The binder, an antibody Fv, covered a patch on a bacterial nuclear transport factor 2 family protein. At the centre of this surface lay a loop carrying aspartates and a serine. To one side were helices presenting small nonpolar residues between charged ones, and to the other were strands bearing aspartate and arginine.

Target sequence: MSKIEDDAACRDLAIRALRALDERDYDHVAASFDSDGIWERGGVELTGPAAVKGALEKRPPDLETRHITSNMTVDFTSNDLATVRYNLLAYAQTATQAYHLHAIFDATDQVLRDGECWRFSRRSVVASFATLG

Starting Fv: VH: DVQLQESGPSLVKPSQTLSLTCSVTGDSVTSRLWSWIRKFPGNRLEYMGFVDLSGDGYYNPSLKSRISITRDTSKNQYYLDLNSVTTEDTATYYCANHSLTYWGQGTLVTVSA VL: DIVLTQSPATLSVTPGNSVSLSCRASQSILKFLHWYQQKSHESPRLLIKYASTLVSGIPSRFSGSGSGTDFTLSINSVETEDFGMYFCQQGWDPLRTFGGGTKLEIK

The predicted pose of the binder on its target:
Amino acid sequence: MSKIEDDAACRDLAIRALRALDERDYDHVAASFDSDGIWERGGVELTGPAAVKGALEKRPPDLETRHITSNMTVDFTSNDLATVRYNLLAYAQTATQAYHLHAIFDATDQVLRDGECWRFSRRSVVASFATLG
Amino acid sequence: DVQLQESGPSLVKPSQTLSLTCSVTGDSVTSRLWSWIRKFPGNRLEYMGFVDLSGDGYYNPSLKSRISITRDTSKNQYYLDLNSVTTEDTATYYCANHSLTYWGQGTLVTVSA
Amino acid sequence: DIVLTQSPATLSVTPGNSVSLSCRASQSILKFLHWYQQKSHESPRLLIKYASTLVSGIPSRFSGSGSGTDFTLSINSVETEDFGMYFCQQGWDPLRTFGGGTKLEIK
Repeated sequence: MSKIEDDAACRDLAIRALRALDERDYDHVAASFDSDGIWERGGVELTGPAAVKGALEKRPPDLETRHITSNMTVDFTSNDLATVRYNLLAYAQTATQAYHLHAIFDATDQVLRDGECWRFSRRSVVASFATLG
Repeated sequence: DVQLQESGPSLVKPSQTLSLTCSVTGDSVTSRLWSWIRKFPGNRLEYMGFVDLSGDGYYNPSLKSRISITRDTSKNQYYLDLNSVTTEDTATYYCANHSLTYWGQGTLVTVSA
Repeated sequence: DIVLTQSPATLSVTPGNSVSLSCRASQSILKFLHWYQQKSHESPRLLIKYASTLVSGIPSRFSGSGSGTDFTLSINSVETEDFGMYFCQQGWDPLRTFGGGTKLEIK
């Protein structure tokens, strides 16, 4: 695989996992992780795909989200390891709250090669702005 | 390249505590989740538990409160303590990372009076 | 607890023939099923990860398939070095579990 193909695959992994999240395809989200993969958010670490899916199934049924990525870069530390960084604009709507920008995050995904595909070894988000501040 | 080596007694009397050490080289014990597994004489594997990135232990329910898995960051080691052993605890004990891709050589522990 | 049931318990084969080993999970684990080989006096060796991904350095005669609850390890044209124990292991829950094993032996 060329470096261009690997770069595209790492970006695609991050983007498709976020689309799956917005579509409530939590099996896809969980399957995007390594067995030991960690999703860190708000000071809580979810270890492994079962924990990821379980946490996502607790999302309110009326919550609608759109996660928009921008300023995405991919840095390879080896042929099998990369870091994907991007700004993540999280828009939300509920039955009682009109569509709004919920947060902007600095997102960092550590990804590893698994044969012909890539998986998250770690996903982390840090809020860039407070929407209420 | 991560390497794991088990050490400890090969013979333990019933009712005593079995204590094993895993020495980790090529990686920090704080950078991964680490496991203990055992193989019984009938070739059955049992996953015993792991220690997480914070140093908290998580255990197979079948071992109940008899098991403790801990680590020492200064020695780059992690440990198995299994209390109140019986002859049914006779097995080959392995240390491994949580994804079970790196394994120690295994150490046979016999529980006998 | 996620229970993995392997069958058959013992499989006798003449070298050169092909075999399939079964692993069934008590609940869906998606593709988080891994296969190990263990020969006498050795530590387990990972063969297949995520149901179907062949580990680097493992011969291509090994392959895996399945998703959800039903999984298969296939060995095309068994060689004498392949005899030993085979275990499936679930990577879905952080507390891992193993199947009961299949012994592959010479017929």

Residues are numbered sequentially along each chain, not by an antibody scheme. Binder residues are marked VH or VL, and unmarked ones belong to the target. Every structure and outcome here was computed, with a prediction of the interface deciding each verdict and nothing measured in the laboratory. Each mutant was compared with the parent sequence, meaning the best design up to that point.

## Mutant 1: VL R96L

VL Arg96, in CDR-L3, formed a salt bridge with Asp36 in the target's central loop. With leucine in its place, the modelled interface deteriorated sharply, and the arginine was kept. The mutant could not be placed reliably on the target. Leucine is shorter and uncharged, so it probably left the Asp36 carboxylate without an important partner.

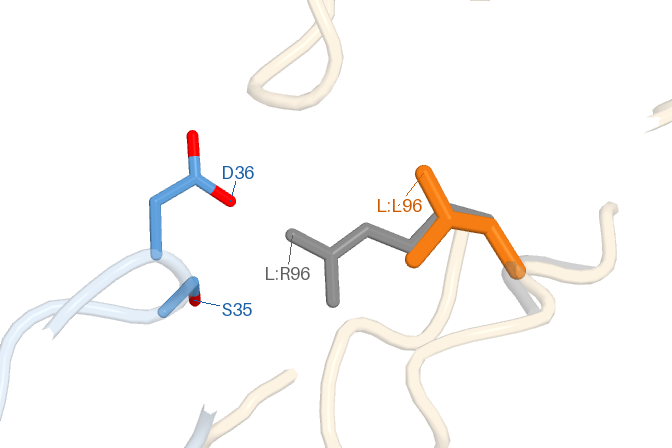
VL R96L laid onto the parent's pose near Ser35 and Asp36, with the old side chain in gray, the new one in orange and target residues in blue. These views use one predicted model apiece and draw its polar contacts as dashes; some don't hold up in repeat predictions, and the text doesn't count them.

## Mutant 2: VL Y50W

VL Tyr50, in CDR-L2, hydrogen-bonded to Asp34 and the backbone of Ser35 while lying against Asp34, Asp114 and Arg119. Tryptophan was computed to be highly unfavorable and was dropped. No dependable binding arrangement emerged. The indole is bulkier and lacks a hydroxyl, which suggests that aromatic character alone could not satisfy this polar site.

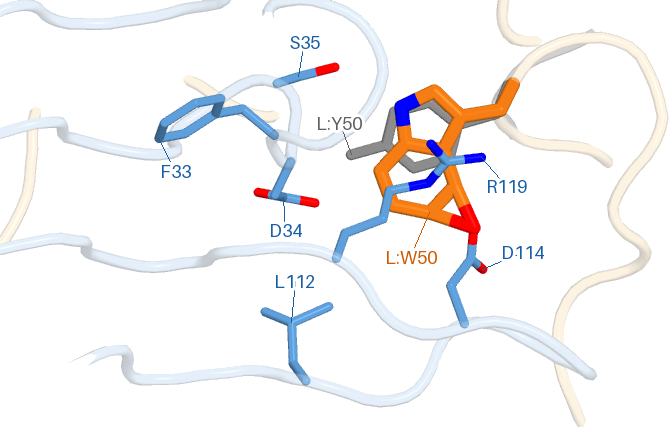
VL Y50W with Asp34, Ser35, Asp114 and Arg119.

## Mutant 3: VL L30F

VL Leu30, in CDR-L1, rested against Asp27 on a target helix. Phenylalanine made the modelled interface deteriorate, so the parent sequence stood. The new ring still met Asp27, and VH Leu53 gained contact with Ile38 and VH Ser99 a hydrogen bond to Asp36. However, VL Phe32 lost touch with Ala30. The larger side chain may have disturbed its neighbour's fit against the helix.

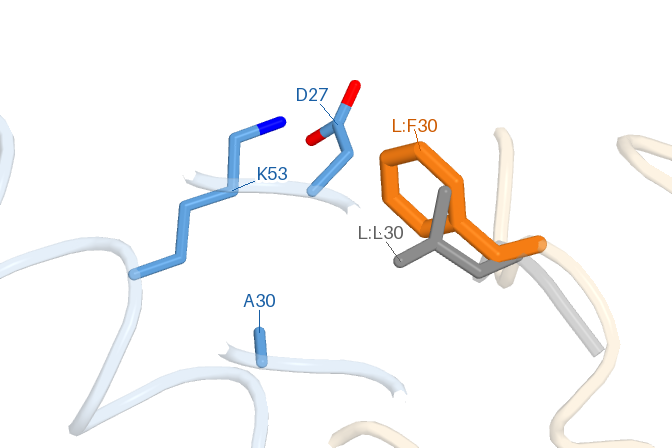
VL L30F with Asp27, Ala30 and Lys53.

## Mutant 4: VH S99A

VH Ser99, in CDR-H3, hydrogen-bonded to Asp36 through its backbone. The change to alanine was computed to be unfavorable and was not retained. The backbone bond survived, so the contacts did not explain the loss. The serine hydroxyl may have helped to shape the loop or to support the polar surroundings of Asp36.

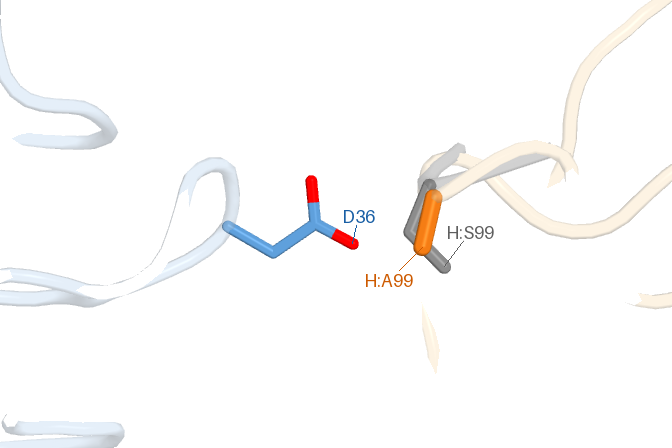
VH S99A beside Asp36.

## Mutant 5: VL D93L

VL Asp93, in CDR-L3, only grazed Ala50. With leucine there the modelled interface improved, and this mutant became the parent sequence. The leucine was just as peripheral, and the adjacent VL Trp92 lost its backbone hydrogen bond with Ala50, so no new contact accounted for the gain. Removing a negative charge near an aspartate-rich surface is one possible reason.

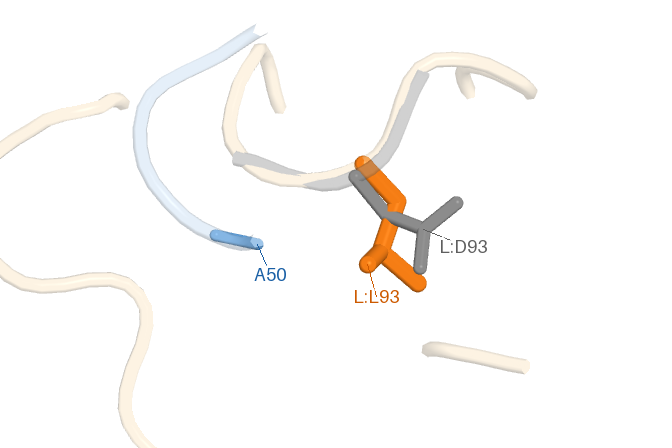
VL D93L beside Ala50.

## Mutant 6: VL Y50P

In the new parent, VL Tyr50 still hydrogen-bonded to Asp34 and the Ser35 backbone and lay against Asp114 and Arg119. Proline caused a steep deterioration of the modelled interface and was discarded.

The proline made only glancing contact with Asp114. VL His34 and VL Gly91 lost their hydrogen bonds to Ser35, VL Lys49 lost its salt bridge with Asp114, and VL Lys31 came close to the like-charged Arg119. Gains by VH Leu53 at Ile38 and VH Ser99 at Asp36 did not compensate. The spread of these changes suggested that the tyrosine helped seat the whole VL face, although proline may also have distorted the loop.

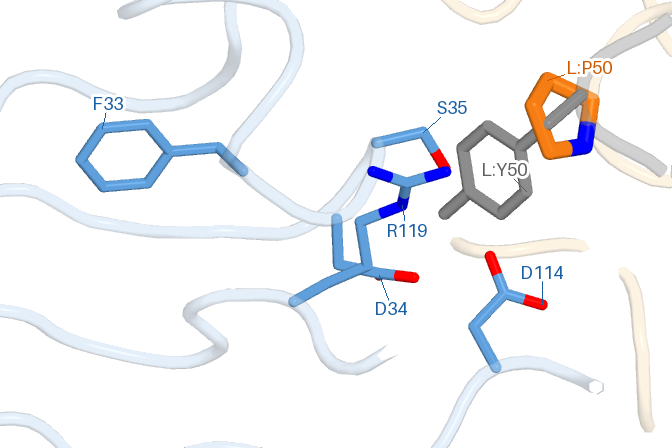
VL Y50P with Asp34, Ser35, Asp114 and Arg119.

## Mutant 7: VL F32Y

VL Phe32, in CDR-L1, nestled among Ala30, Ala31, Ser35 and Pro49. Although tyrosine adds only a hydroxyl, it was computed to be strongly unfavorable, and phenylalanine stayed. The placement of the Fv became uncertain. This largely nonpolar hollow probably offered the hydroxyl neither room nor a well-positioned partner.

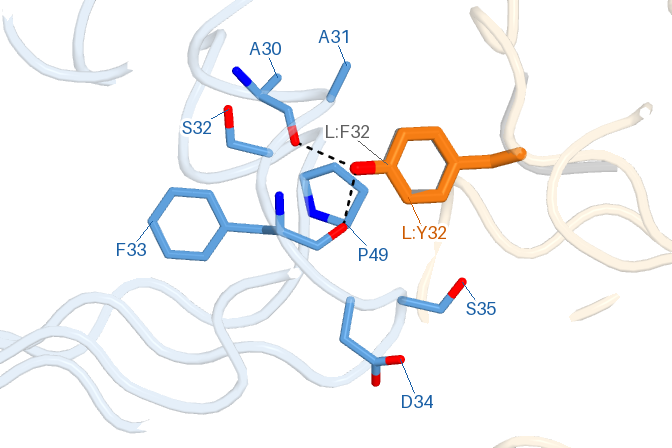
VL F32Y among Ala30, Ala31, Ser35 and Pro49.

## Mutant 8: VL K31L

VL Lys31, in CDR-L1, had no consistent contact with the target. Leucine was computed to be favorable and joined VL D93L in the parent sequence. The new side chain settled against Ala31, adding nonpolar contact next to VL Phe32. Removing a positive charge from the neighbourhood of Arg119 may also have helped.

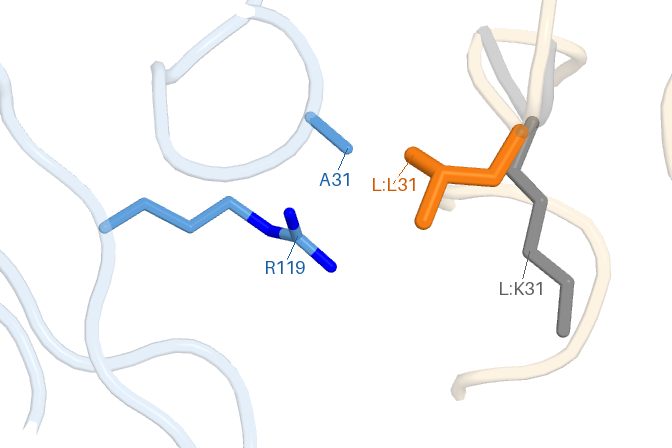
VL K31L with Ala31 and Arg119.

## Mutant 9: VL W92Y

VL Trp92, in CDR-L3, covered Ala30, Pro49, Ala50 and Lys53, and its backbone hydrogen bond with Ala50 was present again in this parent. Tyrosine left the modelled interface essentially unchanged, and the parent sequence was kept. The smaller ring held on to Pro49 and Ala50 but gave up the other contacts. An aromatic face over those residues appeared to be sufficient.

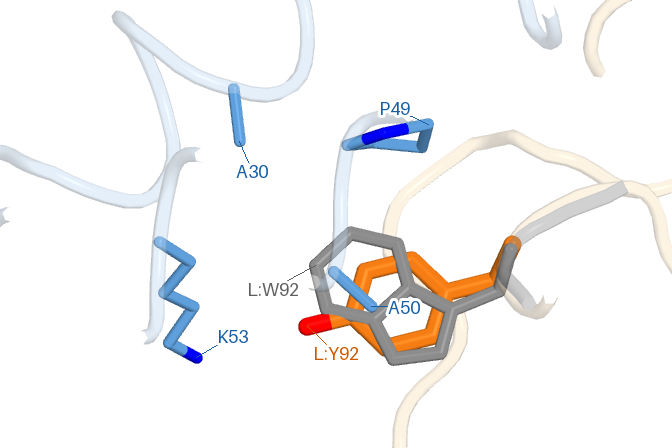
VL W92Y with Ala30, Pro49, Ala50 and Lys53.

## Mutant 10: VL R96H

This edit put histidine in place of VL Arg96, the salt-bridge partner of Asp36. The modelled interface deteriorated severely, and the edit was set aside. As with leucine, no trustworthy complex was predicted. Histidine can form hydrogen bonds but is shorter and mostly neutral at physiological pH, so both results pointed to a need for arginine's reach and charge.

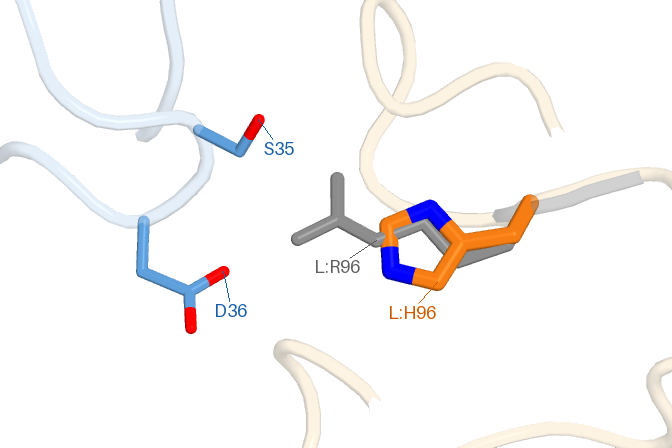
VL R96H laid onto the parent's pose near Ser35 and Asp36.

## Mutant 11: VL L30E

VL Leu30, whose contact was Asp27, was changed to glutamate. This was computed to be very unfavorable, and leucine remained. The Fv no longer took up a well-defined position, plausibly because the new carboxylate was repelled by Asp27. Together with the milder loss from phenylalanine, this suggested a preference for an uncharged side chain of moderate size.

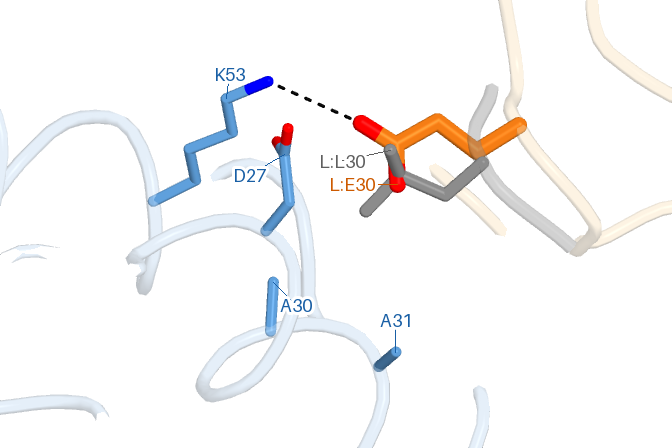
VL L30E with Asp27, Ala30, Ala31 and Lys53.

## Mutant 12: VL Y50D

Aspartate replaced VL Tyr50, which bridged Asp34 and Ser35 in the loop and Asp114 and Arg119 in the strands. The modelled interface deteriorated, and the tyrosine was retained.

The aspartate formed a salt bridge with Arg119 but sat near the negative charges of Asp34 and Asp114. VL Lys49 switched its salt bridge from Asp114 to Asp34. The pairing with Arg119 may have softened the loss, but none of the replacements offered tyrosine's combination of a ring and a hydroxyl.

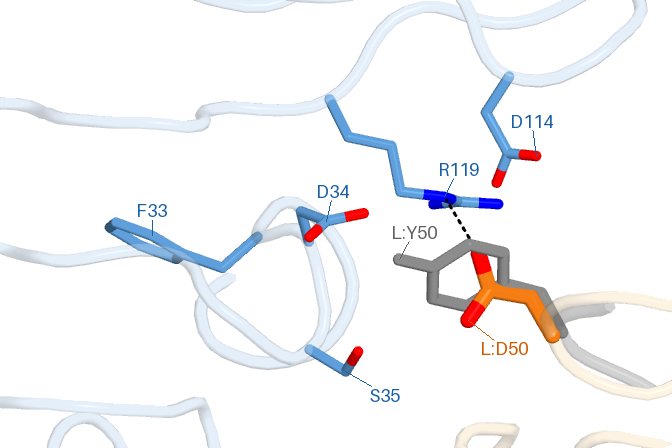
VL Y50D with Asp34, Ser35, Asp114 and Arg119.

## Mutant 13: VL G91S

VL Gly91, in CDR-L3, hydrogen-bonded to Ser35 through its backbone. Serine improved the modelled interface and was carried forward alongside VL K31L/D93L. The new side chain hydrogen-bonded to Ser35, and VL Tyr50 gained a further bond to that residue, while VL His34 lost its own. A small hydroxyl group apparently fitted here and reorganized the bonding around Ser35 to advantage.

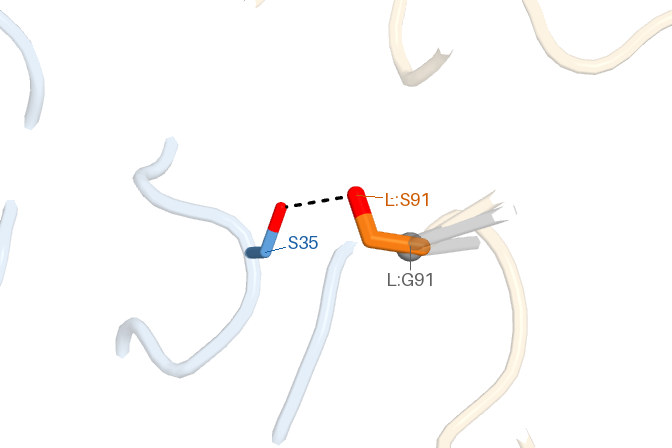
VL G91S beside Ser35.

## Mutant 14: VL W92L

VL Trp92, still spanning Ala30, Pro49, Ala50 and Lys53, was replaced with leucine. The edit was computed to be markedly unfavorable and was not adopted. Leucine reached only Pro49 and Ala50, and VL Tyr50 lost its newly gained bond to Ser35. Tyrosine had touched the same residues without penalty in an earlier parent, so the likely difference was the broad, flat surface of an aromatic ring.

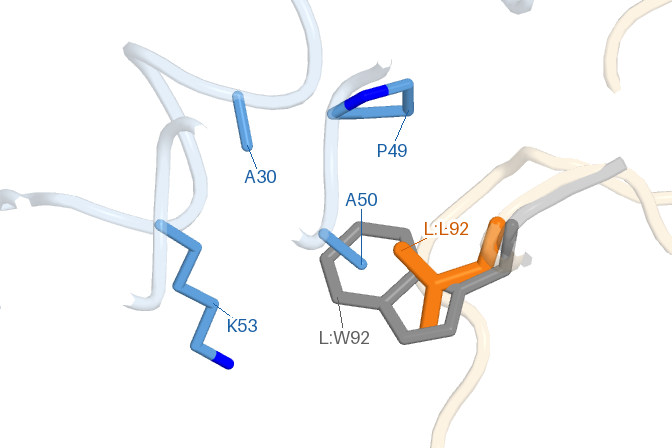
VL W92L with Ala30, Pro49, Ala50 and Lys53.

## Mutant 15: VL F32Q

Glutamine was substituted for VL Phe32 in the hollow lined by Ala30, Ala31, Ser35 and Pro49. A large deterioration of the modelled interface followed, leaving the parent sequence in place. No convincing binding mode was found. Glutamine and tyrosine both brought a polar group into this site, which suggested that it favored a wholly nonpolar ring.

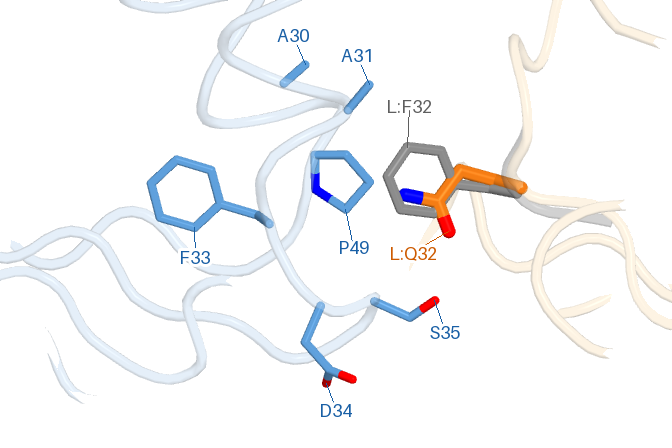
VL F32Q laid onto the parent's pose among Ala30, Ala31, Ser35 and Pro49.

## The final design and what the target favors

The best design was mutant 13, carrying VL K31L/G91S/D93L. Its interface was predicted with confidence and was computed to be far more favorable than that of the starting Fv.

Final Fv: VH: DVQLQESGPSLVKPSQTLSLTCSVTGDSVTSRLWSWIRKFPGNRLEYMGFVDLSGDGYYNPSLKSRISITRDTSKNQYYLDLNSVTTEDTATYYCANHSLTYWGQGTLVTVSA VL: DIVLTQSPATLSVTPGNSVSLSCRASQSILLFLHWYQQKSHESPRLLIKYASTLVSGIPSRFSGSGSGTDFTLSINSVETEDFGMYFCQQSWLPLRTFGGGTKLEIK

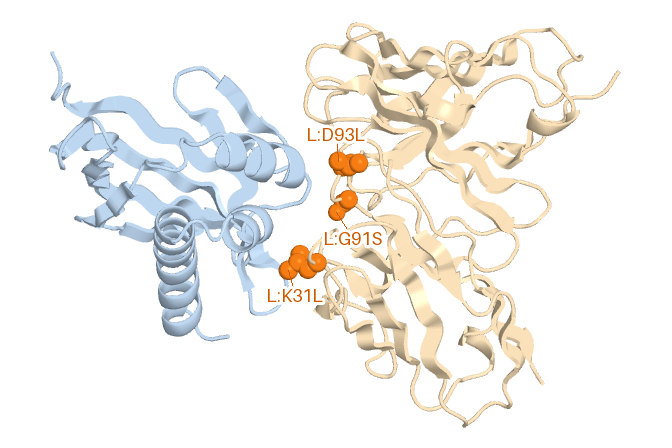
The final complex, with the target in pale blue, the binder in pale orange and the side chains that differ from the start as orange spheres.

On the central loop and strands, the predictions favor precise polar partners. Asp36 wants the long, positive side chain of VL Arg96, with VH His98 hydrogen-bonding alongside and serine preferred to alanine at VH 99. Ser35 suits a small hydroxyl at VL 91. Tyrosine at VL 50 links Asp34 and Ser35 to Asp114 and Arg119. VL Lys49 and VL Thr53 also engage Asp114, although neither was varied.

On the helices, the predictions favor nonpolar shapes: phenylalanine at VL 32, tryptophan or tyrosine at VL 92, and leucine at VL 30. At the rim, leucine is preferred to the original charged residues at VL 31, where it meets Ala31 and Arg119 in the final model, and at VL 93.

The changes to avoid are losing the charge opposite Asp36, replacing the VL 50 tyrosine, adding polarity at VL 32, removing the ring at VL 92, and placing an acid or a bulky ring beside Asp27.